# Reading mutations at the interface of a minibinder and ribosomal protein eS6

The starting design is a 94-residue minibinder modelled against small ribosomal subunit protein eS6 from Halobacterium salinarum.

Target sequence: MATFQVAVADPESGRTYQFEVDGQDANRFIGREIGAAVDGGAVGLDGYTVEITGGSDDAGRPMREDVDGSDLMEVLLEGGAGFNPDEDGERKRVTVRGKEVSEAVAQLNVAIDEHGEEPVAELLGADGDDE

Starting binder: SLRLMVTFIDKNGQLSARIFRAEEPELLRRLVVRKVDGGYKIGLEGQEPSSTFVPGTVYLRITRNGETTRRSIEVKEDTSPEEIRQKIVDAIRQ

Predicted structure:
């Protein structure tokens, strides 16, 4: 059974929201890759669509779009996710995870691709109700 | 089945949510709230949720058969975890 922390970025507002999902909702992400769209209902954003932009596993190893599959791979990096070089031309061997979401992933980063009819704040309840 | 979305402010100051999906009797039986350093954790029995929420307004969105009910509860610094759990249970039963 998969459980994910999902960071949802809203490009319109510049805000980010955190969701913890499991079960059926988490399964909507399994098998999808970085760049894929997922129904926003999986994170309670009914009517929205979100795009997977990245993530990491429970050991903090990042997913990389340029690595196929869902398994770990040792790669030689010049920069990007998993390595910030201190010197020009510096490279480092790092273990990364492929671009496909699996049960090994712990954190997912997504961005809202299409907004639904109801604003995010109302779906989250933050706009205040009289109840 | 029932979807319960609990929205809160986490320890990092971010608006966060925990989504539960289960049959109502299972959710009512398994829902737990624990007091932890700096706030509270909410989850189902046997799970270890990652997010910690701080005192403040907690929003509930309860979806049942396509119909959604929205509630909020106020959590103060001295609110017991059992009181929080019971308020959520009461909201579900309405």

The binder's second strand pairs with a target strand through backbone hydrogen bonds to target Q18 and E20. Binder R18 and R21 meet the target's acidic E20, D22 and D25, while other binder strands rest against target residues 123 to 126. All structures and outcomes here are computed predictions, with no laboratory measurement behind them. Each mutant is built on and compared with the baseline, the best design so far.

## R to S at position 3, R to L at position 61

Binder R3 and R61 both form salt bridges with target D46, and R61 also hydrogen-bonds to the backbone of target G44 and L123. Introduced together, serine and leucine give a predicted affinity that is severely compromised.

No reliable pose emerges. Removing both positive partners of target D46 may be responsible, though the two effects cannot be separated.

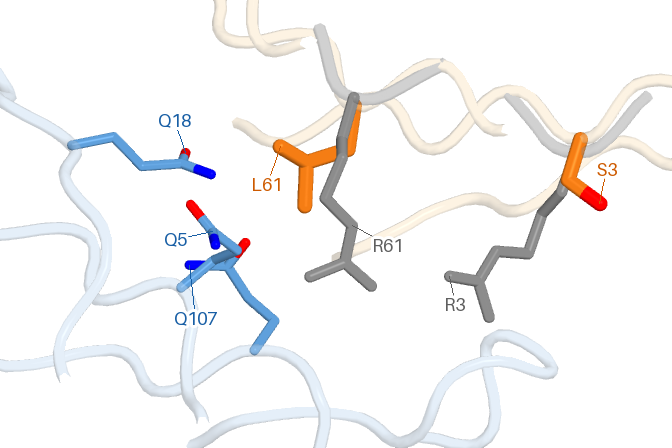
Binder R to S at position 3 and R to L at position 61, with the old binder overlaid on the new pose: old side chains gray, new ones orange, and target Q5, Q18 and Q107 blue. These views use one predicted model apiece and draw its polar contacts as dashes; the discussion ignores those that don't recur across predictions.

## S to Q at position 16, Y to R at position 59

Binder S16 rests on target Q18, and Y59, on the fifth strand, covers target G125 and A126. Predicted binding after the change to glutamine and arginine: sharply reduced.

The binder cannot be placed with confidence, so contacts offer no explanation.

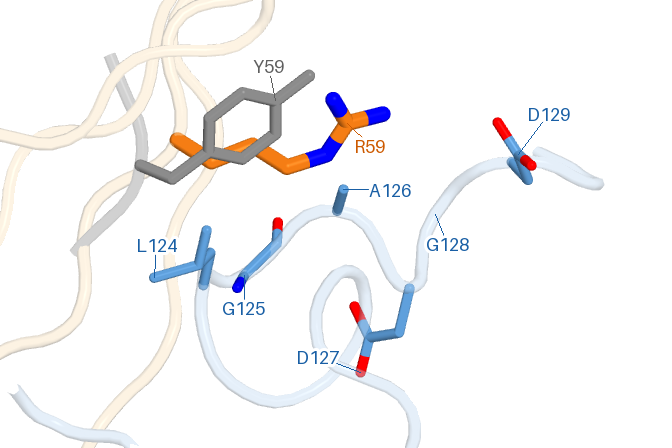
Binder Y to R at position 59, with target residues L124 through D129.

## S to M at position 16, I to L at position 19

On the pairing strand, binder S16 touches target Q18, while I19 touches target V43 and shares a backbone hydrogen bond with target E20. Evaluated together, methionine and leucine help predicted binding.

M16 adds target F19 to its contacts, and L19 adds target V21. Broader hydrophobic contact plausibly outweighs the lost salt bridge between binder R61 and target D46. Both mutations enter the baseline.

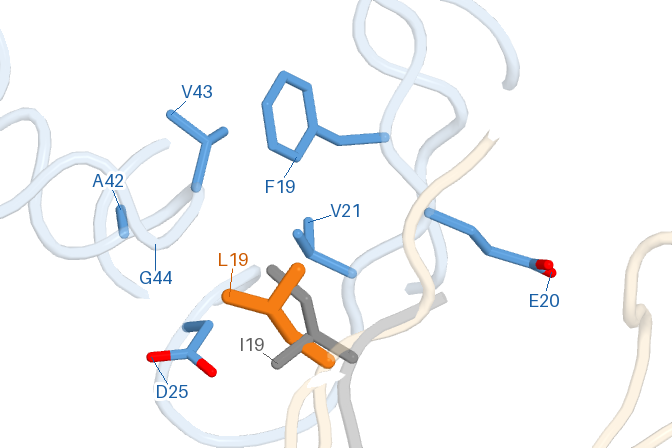
Binder I to L at position 19, with target E20, V21 and V43.

## R to I at position 18

Binder R18 lies against target E20 and forms salt bridges with it and target D22. Here isoleucine greatly lowers predicted binding.

I18 only grazes target E20, and binder L19 loses its backbone bond to that residue. A nonpolar side chain probably cannot satisfy this acidic pair.

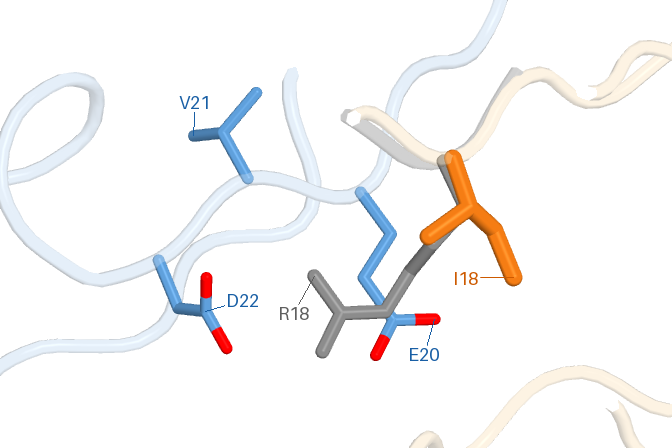
Binder R to I at position 18, with target E20, V21 and D22.

## L to H at position 19

Binder L19 sits against target V21 and V43. Histidine in its place is a large loss for modelled binding.

H19 hydrogen-bonds to target D25 and touches target G44, but gives up both valines and the backbone bond to target E20. The polar contact seems a poor exchange for hydrophobic packing.

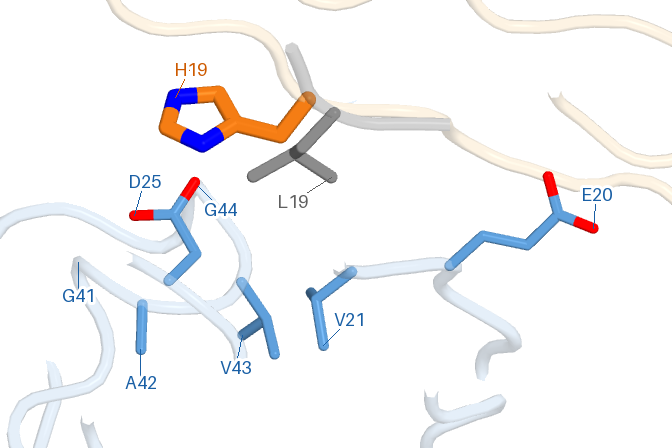
Binder L to H at position 19, with target V21, D25, V43 and G44.

## M to N at position 16

Binder M16 lies across target Q18 and F19. Asparagine is predicted to strongly disfavor complex formation.

N16 reaches only target Q18, and binder L19 loses its hold on target E20 and V21. The longer, nonpolar methionine may help seat the whole strand.

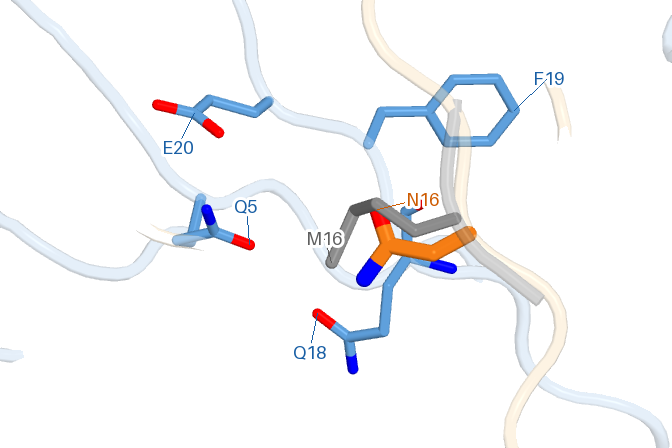
Binder M to N at position 16, with target Q18, F19 and E20.

## A to S at position 17

Binder A17 makes backbone bonds to target Q18 and E20 and touches target F19. Serine at this position gives a predicted affinity that is roughly conserved.

S17 keeps all these contacts, probably because it is nearly as small. The baseline retains alanine.

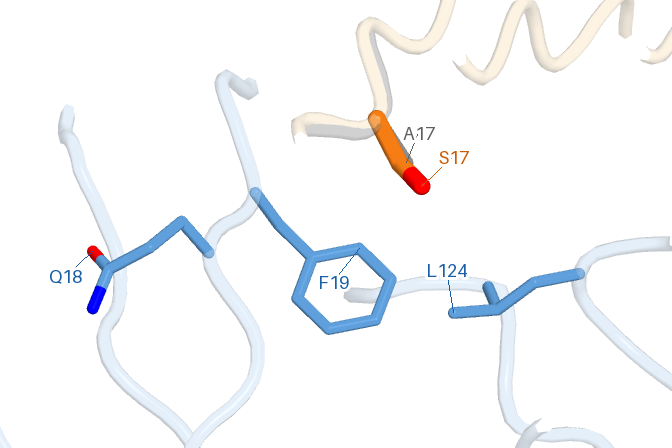
Binder A to S at position 17, with target Q18, F19 and L124.

## P to N at position 49, Y to H at position 59, R to W at position 61

Binder P49, in a loop, brushes target E20. Binder Y59 covers target G125 and A126, and R61 bonds to the backbone of target G44 and L123. Expected binding after all three mutations: greatly reduced.

There is no dependable pose to inspect. Tryptophan may be unable to reproduce arginine's hydrogen bonds, but any of the three could contribute.

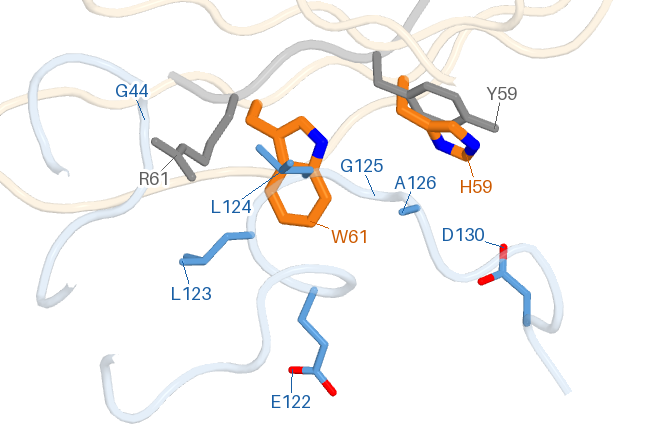
Binder R to W at position 61 and Y to H at position 59, with target G44 and E122 through A126.

## L to Q at position 15, Q to D at position 47, Y to L at position 59

Binder L15 lightly contacts target Q18, L124 and A126, loop residue Q47 touches target M1, and Y59 covers target G125 and A126. Evaluated as a set, these mutations hurt predicted binding.

Q15 remains peripheral and L59 keeps tyrosine's partners, but D47 brings negative charge near target D22. Repulsion is a reasonable suspect, although it is not tested alone.

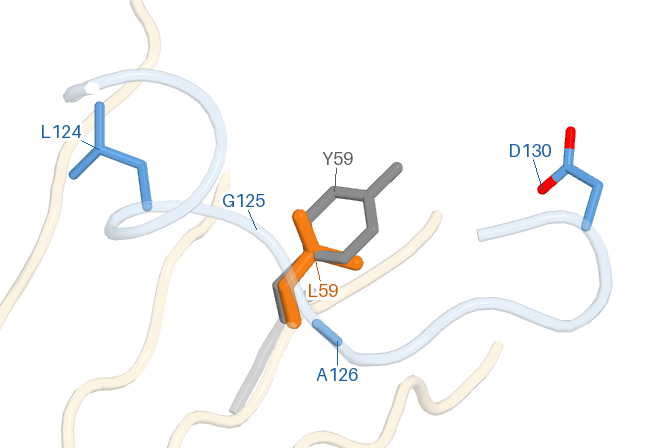
Binder Y to L at position 59, with target L124, G125 and A126.

## S to R at position 50

Binder S50, in the same loop, has only marginal contact with target E20 in the baseline. Here arginine raises predicted binding.

R50 forms a salt bridge with target D58, hydrogen-bonds to the backbone of target T3, and lies along target T3, Q5, E20 and A106. Its own backbone bonds to target E20. Arginine's length apparently supplies packing while delivering charge to an acid beyond serine's reach. R50 joins the baseline.

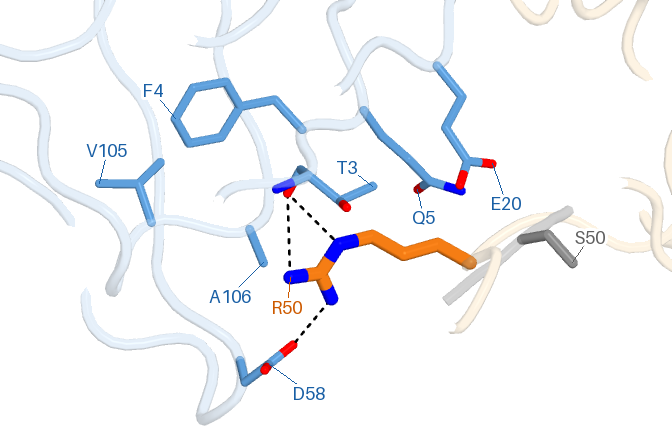
Binder S to R at position 50, with target T3, Q5, E20, D58 and A106.

## T to L at position 7, L to Q at position 15, Q to N at position 47

Binder T7, on the first strand, touches target L124 and bonds to its backbone. Binder L15 skims target Q18 and L124, and Q47 now hydrogen-bonds to target D22. The three mutations are predicted to slightly favor complex formation.

N47 keeps that bond and adds target M1, while L7 and Q15 make little contact. Binder R21 gains a bond to the backbone of target G41, but other contacts disappear, leaving no clear explanation. All three mutations are carried forward.

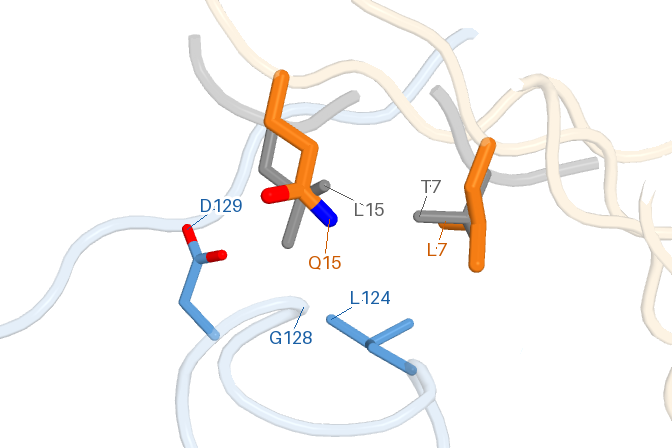
Binder L to Q at position 15 and T to L at position 7, with target L124, G128 and D129.

## R to L at position 18

Binder R18 still bridges target E20 and D22. Introducing leucine leaves predicted affinity badly compromised.

No trustworthy pose results. As with isoleucine, the likely cause is the missing positive charge.

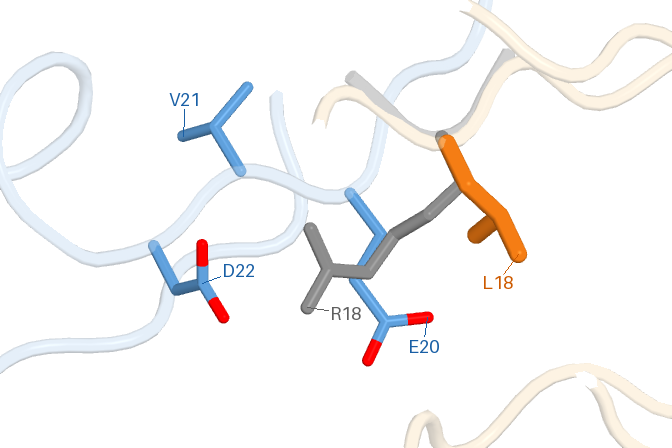
Binder R to L at position 18, with target E20, V21 and D22.

## A to F at position 17, P to E at position 49

Binder A17 faces target F19, and P49 grazes target E20. Modelled binding with phenylalanine and glutamate: reduced.

F17 keeps the backbone bonds and reaches target L124, but binder M5 loses that residue and binder L19 loses target V43. E49 makes little contact, while binder E48 now approaches target D58. Crowding, repulsion or both may be involved.

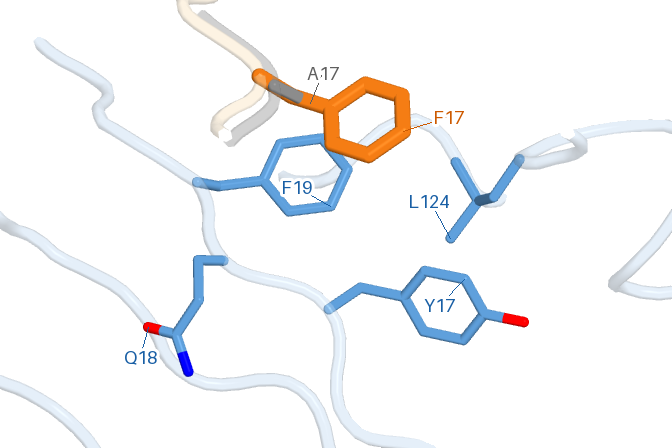
Binder A to F at position 17, with target Q18, F19 and L124.

## L to Y at position 7, L to V at position 19

Binder L7 scarcely reaches target L124, while L19 spans target V21 and V43. The change to tyrosine and valine is a major loss for predicted binding.

Y7 gains packing on target L124 through A126 and a hydrogen bond, so added contacts do not guarantee improvement. V19 touches target F19 and V21 but misses V43. Valine may be too short, though tyrosine could share the blame.

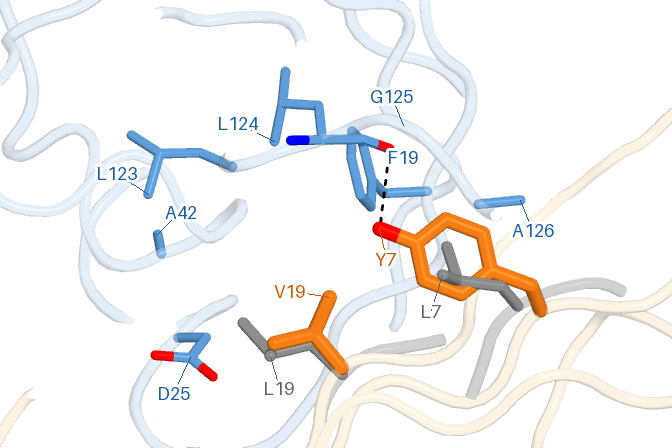
Binder L to V at position 19 and L to Y at position 7, with target F19, A42 and L123 through A126.

## L to H at position 19, R to T at position 70

Binder L19 contacts the two target valines, and R70, on the sixth strand, bonds to the backbone of target E122. Histidine and threonine are expected to strongly disfavor complex formation.

T70 has no stable partner. H19 keeps target E20 and V43 this time, but again bonds to target D25 and loses V21. Its earlier result suggests histidine accounts for much of the drop.

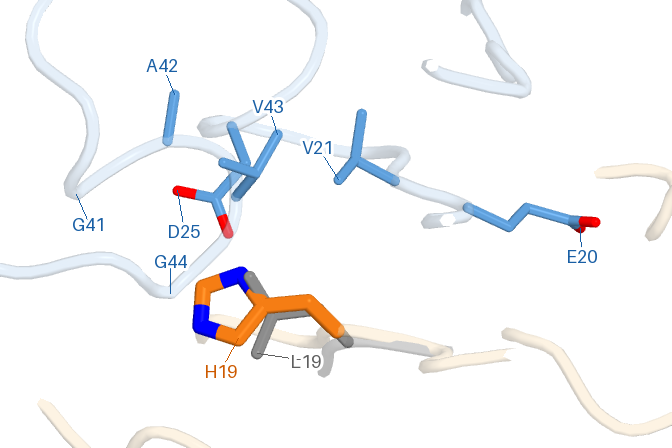
Binder L to H at position 19, with target E20, V21, D25 and V43.

## What this target wants from a binder

The best design carries L7, Q15, M16, L19, N47 and R50, and is predicted to bind far better than the start.

Final binder: SLRLMVLFIDKNGQQMARLFRAEEPELLRRLVVRKVDGGYKIGLEGNEPRSTFVPGTVYLRITRNGETTRRSIEVKEDTSPEEIRQKIVDAIRQ

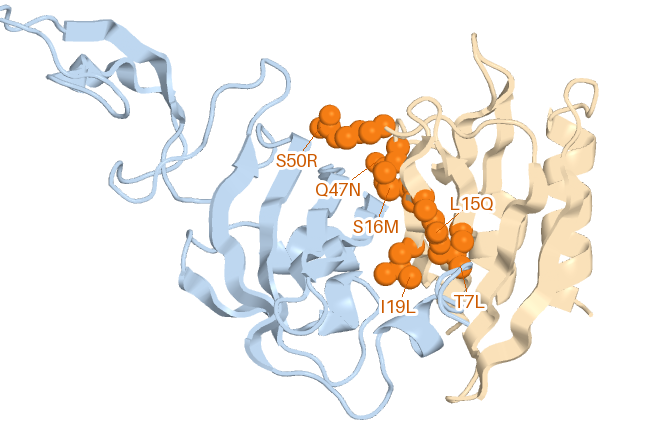
The final complex, with the target pale blue, the binder pale orange, and side chains that differ from the start as orange spheres.

The predictions favor a binder strand paired with target Q18 and E20. Along it, they prefer methionine at position 16, a small alanine or serine at 17, arginine at 18 facing target E20 and D22, and leucine at 19, the only residue tried there that spans target V21 and V43.

Around that strand, they favor positive charge opposite target acids, most clearly binder R50 against target D58. Binder R3 and R21 also retain salt bridges, with target D46 and D25 respectively.

They argue against nonpolar residues at binder position 18, histidine at 19 and asparagine at 16. Bulk at 17, valine at 19, acids at 47 or 49, and replacements of binder R3, Y59 or R61 also look unfavorable, though that evidence comes only from combined mutations.